# Substitutions in a nanobody against a Methylocystis plasmid stabilization protein

The target is a plasmid stabilization protein from Methylocystis.

Target sequence: MTRKVAFSNATLRDLDEIFEYLAEQSQDLARARRLLDSILDHLEKIASFSTMFGRPRDELALGLRGFAYKKYVIYLRYEGKSLLVVNILHARRDAQALFGPEGGPSP

Starting nanobody, numbered sequentially along the chain: QVQLQESGGGLVQAGGSLRLSCAVSGIDVSVLWMYWYRQAPGKQRELVAIILIMGVKAYADSAKGRFTISRDNTKNTVYLQMDNLKPEDTAVYYCNAAYLSDDYWGQGTQVTVSS

Folding the sequences together gives this model.
């Protein structure tokens, strides 16, 4: 069963932030684009499998799963025929602060 | 069915300005990662400007301070405003769009900057 990749607005903001950081640090737009492309290719590959990827992270939010990729953790939720990407965060960032009592994904 | 069409190229004297347009059909421009590339004769194609879905913009060093990318969702069009043009900006300029792993290219528009 192949699922369709979908993005939350929070993920789109995460990707913009990741890109902006890389562009400022490296001054290398082509490298920043290659990272974006690699993330998207990886997500489509994951969505092509029938098995659910990532470790369950229900302690952060119900139905949430986390999957490490490069320097990031990709947070996702399986929703029928869709693979919803909820956030993409740097691996050293405190996910509890984002999903915990004081925070959460923006609408 | 997705098509990108560049326009606005031409001949301009050094120090002048041009605005390139990339009209998008078959898909909403608001869901695309949008890019401007250029290719001078005998050179590799290079990325000069990016506008991301949530509106973050970035520029190559050669374009910073002179080029501005923008998007008009009501016209389904992306622009590249090029100011203070130099002869080394002479190239074919290409609009490029991405939707997930799908990649779309326009035909290119020639920009020629005379000294």
């Amino acid at each position: 069963m192949t699922r369709k990749v979908a993005f939350s607005n929070a993920t789109l903001r995460d990707l913009d932030e990741i890109f902006e950081y890389l562009a400022e640090q490296s001054q290398d737009l082509a490298r920043a684009r290659r990272l974006l492309d690699s993330i998207l290719d990886h997500l489509e590959k994951i969505a092509s499998f029938s098995t659910m990827f990532g470790r369950p992270r229900d302690e952060l939010a119900l139905g949430l799963r986390g999957f490490a990729y490069k320097k990031y953790v990709i947070y996702l939720r399986y929703e029928g025929k869709s693979l919803l990407v909820v956030n993409i965060l740097h691996a050293r960032r405190d996910a509890q602060a984002l999903f915990g009592p004081e925070g959460g994904p923006s609408p | 069915q997705v098509q990108l069409q560049e326009s606005g190229g031409g001949l301009v004297q050094a120090g002048g300005s041009l605005r390139l347009s990339c009209a998008v059909s078959g898909i909403d421009v608001s869901v695309l990662w949008m890019y401007w590339y250029r290719q001078a004769p005998g050179k590799q194609r290079e990325l000069v400007a990016i506008i991301l879905i949530m509106g973050v913009k970035a520029y190559a060093d050669s374009a910073k301070g002179r080029f501005t990318i923008s998007r008009d969702n009501t016209k389904n069009t992306v622009y590249l405003q090029m100011d203070n043009l130099k002869p080394e900006d002479t190239a074919v300029y290409y609009c490029n769009a991405a939707y997930l792993s799908d990649d779309y290219w326009g035909q290119g528009t020639q920009v020629t900057v005379s000294s």

All structures are computed, and every gain, loss or preservation of binding is a prediction rather than a measurement.

## Tyr35 to Lys and Ile50 to Phe

After Tyr35 to Lys and Ile50 to Phe, the binder shows a large predicted loss in affinity relative to the starting design, which remains the current lead. Originally, Tyr35 in CDR1 rests against target Arg33, and Ile50 in CDR2 against target Phe19 and Leu29. The variant cannot be placed reliably. Charge repulsion between lysine and arginine, or crowding by phenylalanine, could be responsible.

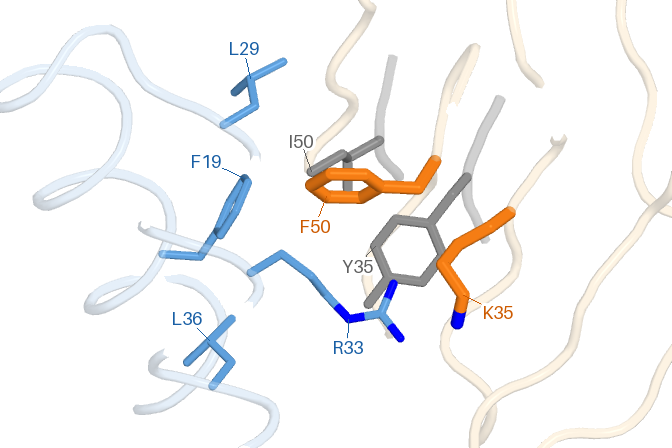
Tyr35 to Lys and Ile50 to Phe near target Phe19, Leu29 and Arg33, with old side chains gray, new ones orange and target residues blue. In every panel, a dashed line is a polar contact in that particular model; only those that persist from model to model count as bonds in the text.

## Asp103 to Glu

With Asp103 to Glu, the interface is predicted to bind better, and this design becomes the current lead. Both acids at this CDR3 position form a salt bridge with target Arg33. Glutamate's extra methylene may let the charges meet in a more comfortable geometry.

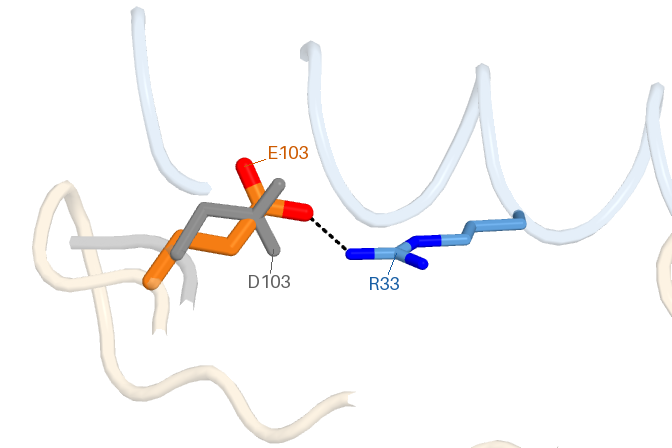
Asp103 to Glu beside target Arg33.

## Met54 to Ala

The computed verdict on Met54 to Ala is greatly reduced binding. In CDR2, methionine touches target Leu12, Arg13 and Asp16. Alanine keeps the backbone hydrogen bond to Asp16 but loses Leu12, while binder Ser101 loses its backbone bond to target Glu44. In this setting, the shorter side chain seems to leave hydrophobic surface uncovered.

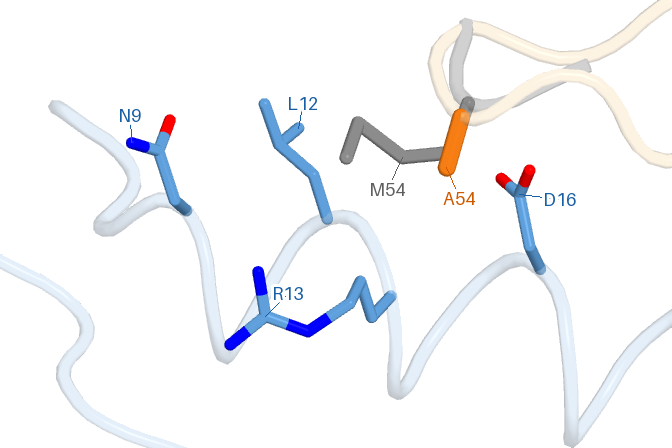
Met54 to Ala near target Leu12, Arg13 and Asp16.

## Ala98 to Lys

The predicted affinity of the Ala98 to Lys variant comes out about even with the current lead, which stands. This CDR3 alanine only grazes target Arg33, whereas lysine reaches target Asp37 and Leu40 and forms a salt bridge with Asp41. The cost of immobilizing and desolvating lysine may cancel these gains.

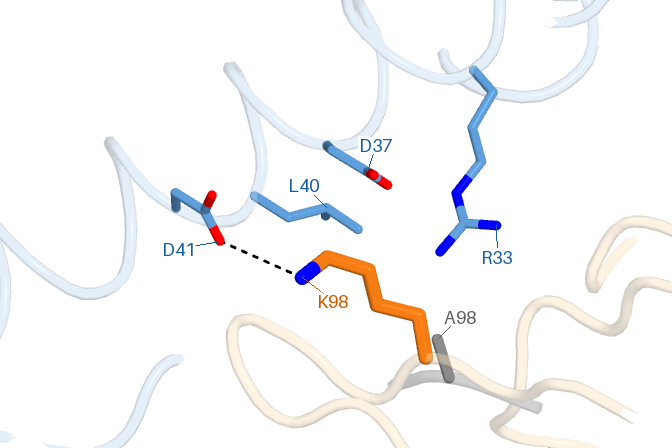
Ala98 to Lys among target Arg33, Asp37, Leu40 and Asp41.

## Trp33 to Leu, Ile50 to Leu and Leu100 to Asn

Benchmarked against the current lead, the design with Trp33 to Leu, Ile50 to Leu and Leu100 to Asn ranks far lower for predicted binding. In the lead, Trp33 in CDR1 covers target Phe7, Leu15, Leu36 and Leu40, Ile50 meets target Phe19 and Leu29, and Leu100 in CDR3 lies against target Val5, Phe7, Leu40 and Glu44. No dependable binding mode emerges, perhaps because several hydrophobic contacts are disturbed together.

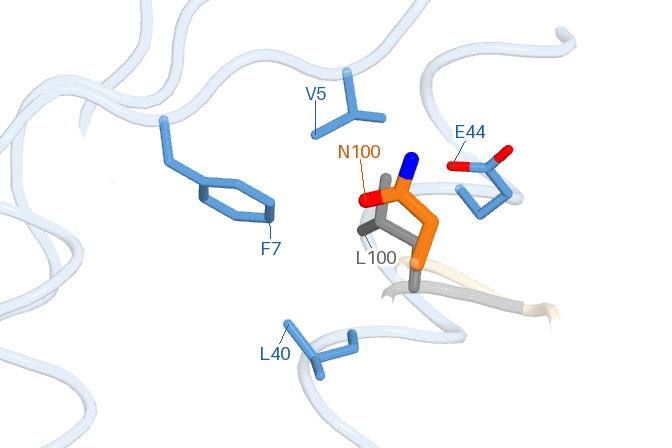
Leu100 to Asn near target Val5, Phe7, Leu40 and Glu44.

## Ile53 to Leu

The Ile53 to Leu variant's modelled binding underperforms the current lead. Either isomer at this CDR2 position touches target Leu12. Elsewhere, binder Trp33 loses target Phe7, and binder Ser101 exchanges its backbone bond to target Glu44 for simple packing. The altered branching may shift how the binder sits.

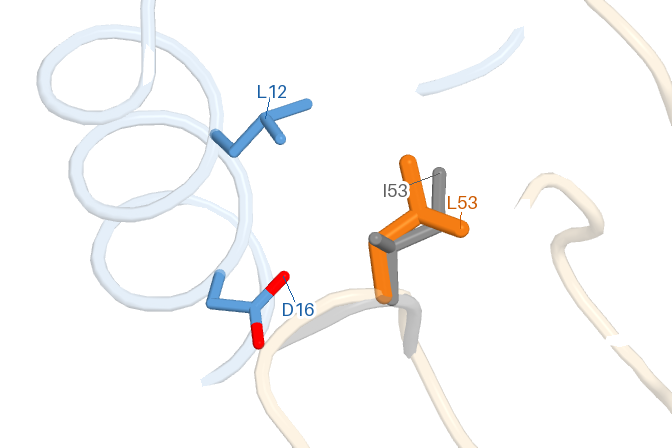
Ile53 to Leu near target Leu12 and Asp16.

## Leu52 to Gly and Ala58 to Leu

After Leu52 to Gly and Ala58 to Leu, the binder shows a predicted gain in affinity and becomes the current lead. Within CDR2, glycine largely gives up leucine's contacts with target Asp16 and Phe19, while Leu58 packs against target Phe19 and Glu20, where alanine offered little. Binder Trp33 loses target Phe7, but it and Tyr35 now reach Phe19. The pair may let this helix settle more snugly, though neither substitution can be credited alone.

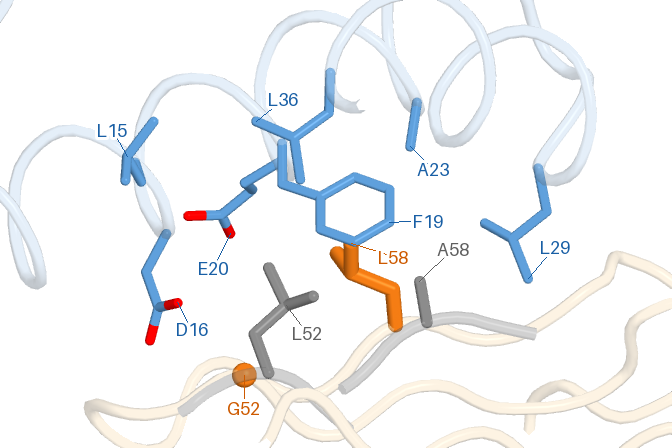
Leu52 to Gly and Ala58 to Leu around target Asp16, Phe19 and Glu20.

## Tyr59 to Trp and Ala98 to Pro

With Tyr59 to Trp and Ala98 to Pro, the interface is predicted to bind far worse. Position 59 in CDR2 stays marginal to target Leu29, and proline gains contact with target Arg33. Despite some new contacts elsewhere, binder Trp33 loses target Leu40, Tyr99 loses target Phe7, and Val56 loses its backbone bond to target Asp16. Proline may distort CDR3, but its effect is not isolated.

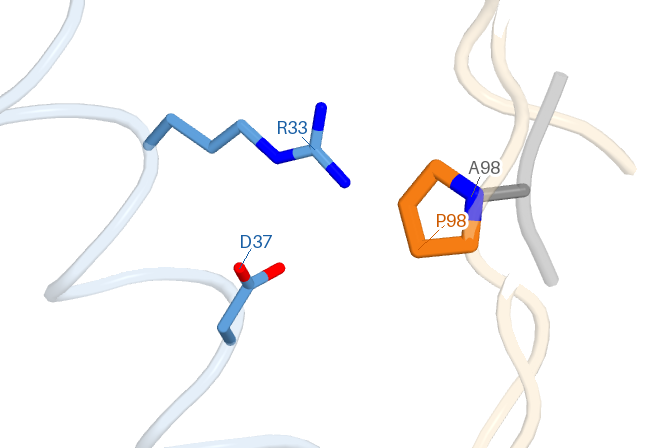
Ala98 to Pro near target Arg33 and Asp37.

## Tyr35 to Asp and Ile53 to Thr

The computed verdict on Tyr35 to Asp and Ile53 to Thr is sharply reduced binding. Aspartate forms a salt bridge with target Arg33 but abandons tyrosine's contact with target Phe19. Threonine retains target Leu12 without the backbone bond that Ile53 now makes to target Asp16. The new charge pair apparently cannot repay these losses.

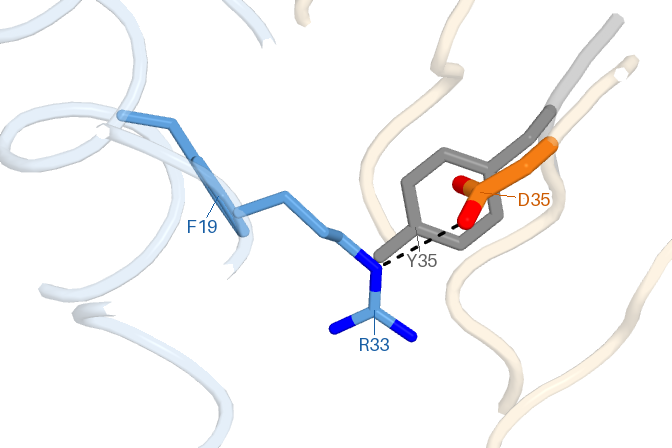
Tyr35 to Asp beside target Phe19 and Arg33.

## Val56 to Ile

The predicted affinity of the Val56 to Ile variant comes out roughly level, so valine stays. Both CDR2 residues lie against target Asp16 and Glu20 and bond to Asp16 through the backbone. The added carbon finds no new partner.

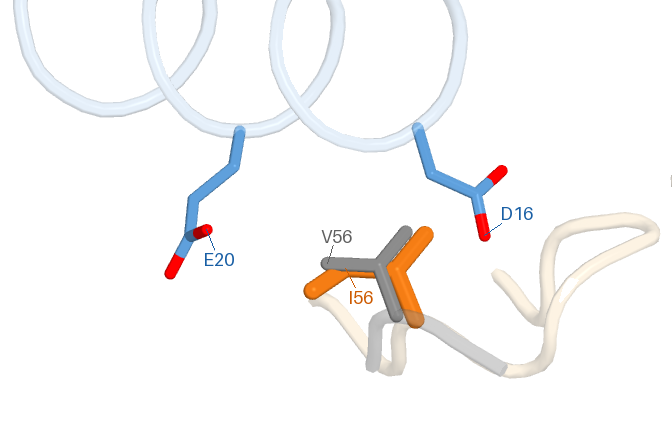
Val56 to Ile beside target Asp16 and Glu20.

## Val56 to Arg, Tyr59 to Val and Leu100 to Lys

Against the current lead, the design with Val56 to Arg, Tyr59 to Val and Leu100 to Lys ranks far lower for predicted binding. Arginine gains a salt bridge with target Glu20, but binder positions 55 and 56 lose their backbone bonds to target Asp16. Position 59 remains peripheral. Lysine only brushes target Glu44, surrendering leucine's contacts with target Val5, Phe7 and Leu40. Complementary charge seems a poor exchange for close fit.

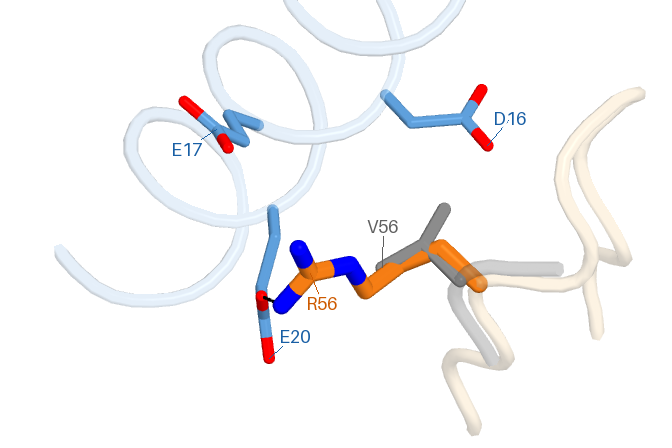
Val56 to Arg near target Asp16, Glu17 and Glu20.

## Trp33 to Ile, Ile53 to Leu and Met54 to Ala

The modelled binding of the design with Trp33 to Ile, Ile53 to Leu and Met54 to Ala outperforms the current lead, which it replaces. Ile33 makes only glancing contacts where tryptophan pressed against target Leu15, Phe19 and Leu40. Leu53 now reaches target Phe7 as well as Leu12, and Ala54 retains Leu12, Arg13 and Asp16. Both keep their backbone bonds to target Asp16.

The substitutions at 53 and 54 were each unfavorable alone in an earlier lead. Removing the bulky tryptophan, or the intervening changes at 52 and 58, may let CDR2 approach differently.

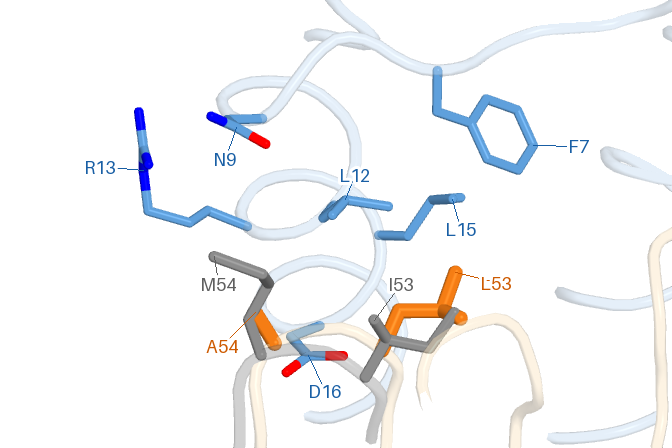
Ile53 to Leu and Met54 to Ala near target Phe7, Leu12, Arg13 and Asp16.

## Gly52 to Arg and Asn96 to Leu

After Gly52 to Arg and Asn96 to Leu, the binder shows a large predicted loss in affinity. Its placement on the target becomes uncertain. Arginine may crowd the space that glycine leaves beside target Asp16, and leucine cannot reproduce the hydrogen bond from Asn96 in CDR3 to target Arg33.

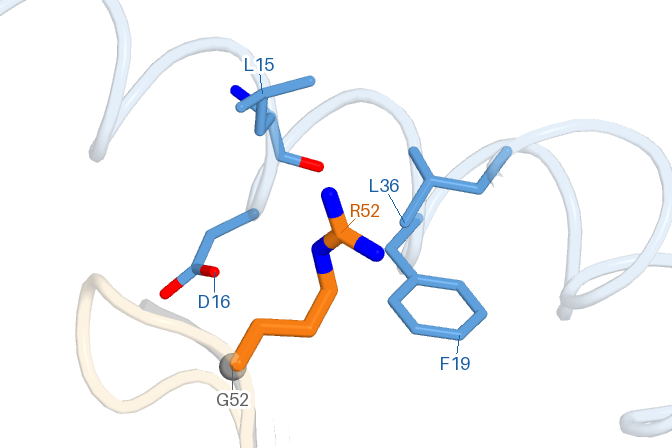
Gly52 to Arg, laid onto the earlier design's pose, near target Leu15, Asp16 and Phe19.

## Leu100 to Phe

With Leu100 to Phe, the interface is predicted to bind about as before, and leucine is retained. Phenylalanine preserves the contacts with target Val5, Phe7 and Glu44 and adds Leu40, while binder Ser101 loses target Asp41. This patch, partly formed by the target's strands, appears to accept either hydrophobic side chain.

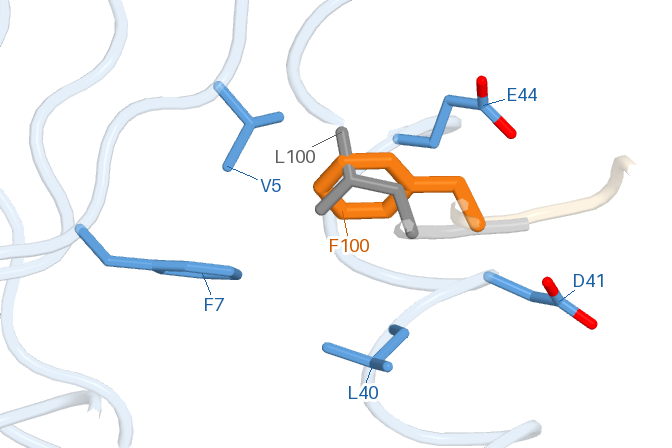
Leu100 to Phe among target Val5, Phe7, Leu40 and Glu44.

## Tyr35 to Arg, Val56 to Leu and Leu100 to Arg

The computed verdict on Tyr35 to Arg, Val56 to Leu and Leu100 to Arg is much weaker binding. No credible complex emerges. Positive charges replace tyrosine beside target Arg33 and leucine against target Val5 and Phe7, both plausibly poor matches. The effect of leucine at 56, by target Asp16 and Glu20, cannot be separated from theirs.

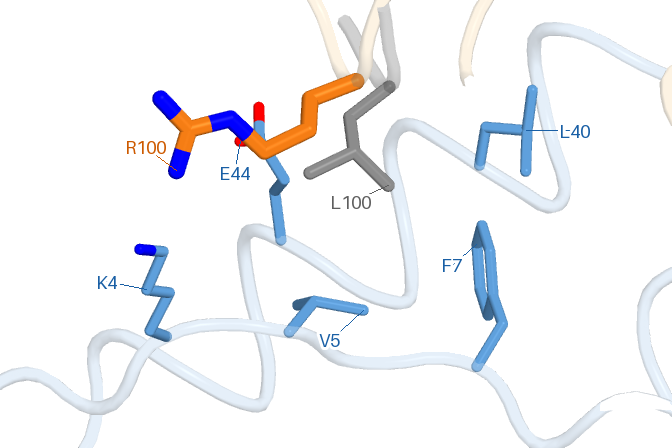
Leu100 to Arg, laid onto the earlier design's pose, near target Val5, Phe7 and Glu44.

## Tyr35 to Gln and Val56 to Tyr

The predicted affinity of the design with Tyr35 to Gln and Val56 to Tyr comes out far behind the current lead. Its orientation on the target is unresolved. Glutamine removes the ring that meets target Phe19 and Arg33, while tyrosine may be too bulky for valine's place against target Asp16 and Glu20.

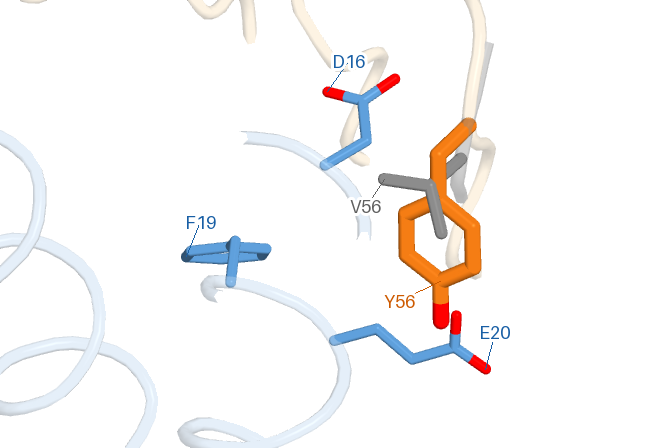
Val56 to Tyr near target Asp16, Phe19 and Glu20.

## Leu58 to Asn

Benchmarked against the current lead, the Leu58 to Asn variant ranks about equally for predicted binding, and leucine stays. Asparagine keeps target Phe19 but loses Glu20. Binder Tyr35 also loses Phe19, while Ile33 gains target Leu36. Moderate size may matter more here than hydrophobicity.

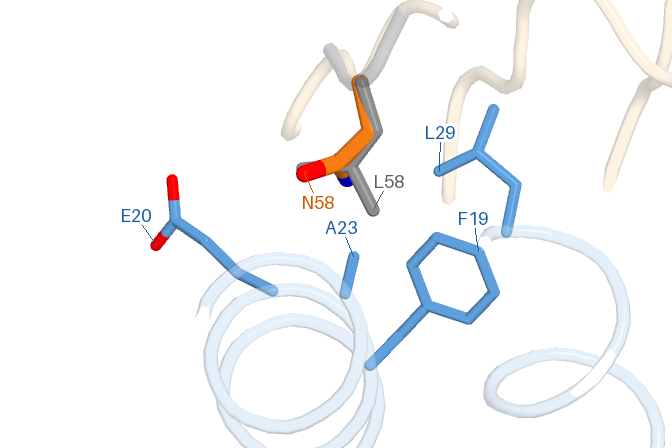
Leu58 to Asn near target Phe19 and Glu20.

## Gly52 to Asn

The Gly52 to Asn variant's modelled binding falls far short of the current lead. This substitution alone leaves no trustworthy pose. Although earlier designs accommodated leucine here, the remodelled interface may leave no room for a side chain near target Asp16, or may need glycine's backbone flexibility.

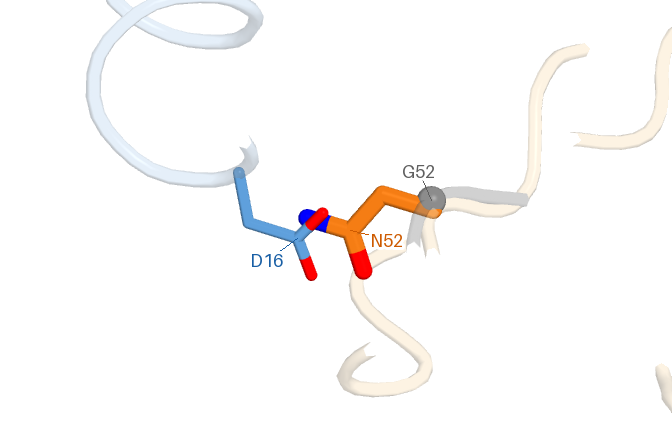
Gly52 to Asn, laid onto the earlier design's pose, beside target Asp16.

## Leu58 to Trp

After Leu58 to Trp, the binder shows a large predicted loss in affinity. Tryptophan keeps target Phe19 and Glu20, adds Asp16 and forms a hydrogen bond to Glu20. However, binder Tyr35 loses Phe19 and Val56 loses Glu20, suggesting that the large ring displaces its neighbors.

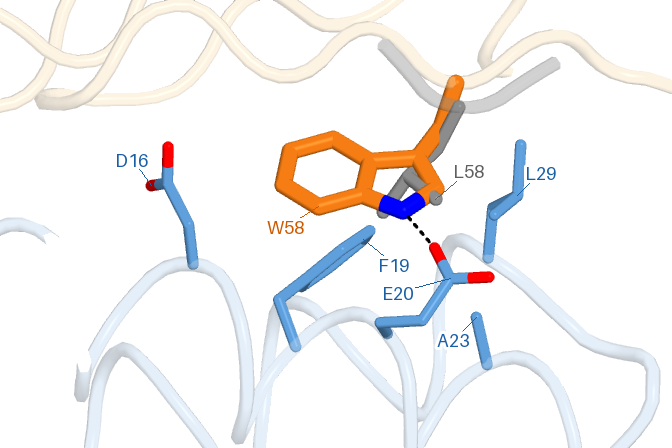
Leu58 to Trp among target Asp16, Phe19 and Glu20.

## What the predictions favor

The best design carries Trp33 to Ile, Leu52 to Gly, Ile53 to Leu, Met54 to Ala, Ala58 to Leu and Asp103 to Glu. It is predicted to bind far better than the starting nanobody, through a confidently modelled interface.

Final sequence: QVQLQESGGGLVQAGGSLRLSCAVSGIDVSVLIMYWYRQAPGKQRELVAIIGLAGVKLYADSAKGRFTISRDNTKNTVYLQMDNLKPEDTAVYYCNAAYLSDEYWGQGTQVTVSS

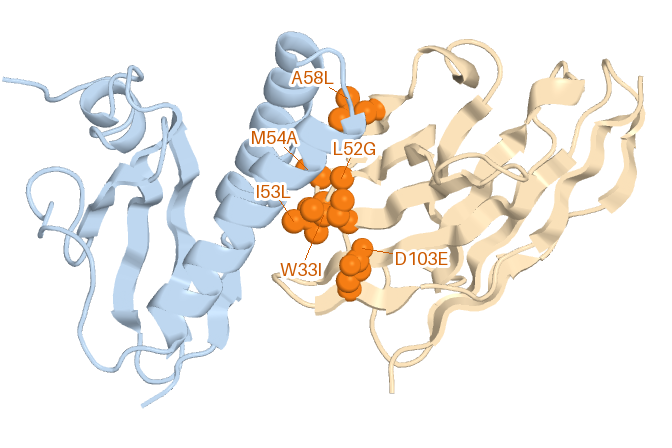
The final complex, with the target pale blue, the binder pale orange and side chains that differ from the start as orange spheres.

The predictions favor a compact CDR2 whose backbone, from residue 53 to 56, hydrogen-bonds to target Asp16. Glycine suits binder position 52, and valine or isoleucine suits 56. Leu53 and Ala54 cover target Leu12, but are favored only together with Ile33 in the remodelled interface. Target Phe19 is met by binder Tyr35, Ile50 and a medium-sized residue at 58.

Target Arg33 is held by hydrogen bonds from binder Tyr37 and Asn96 and by a salt bridge from position 103, preferably glutamate. Target Val5 and Phe7 call for leucine or phenylalanine at binder position 100, beside the hydrogen bonds from Ser101 to target Glu44.

The predictions argue against restoring a side chain at binder position 52 or placing tryptophan at 58. Polar or charged replacements for Tyr35 and Leu100 also look unfavorable, although they appear only in combinations. Added salt bridges bring no predicted gain in these designs, and are best avoided where they would cost hydrophobic packing or the backbone bonds to target Asp16.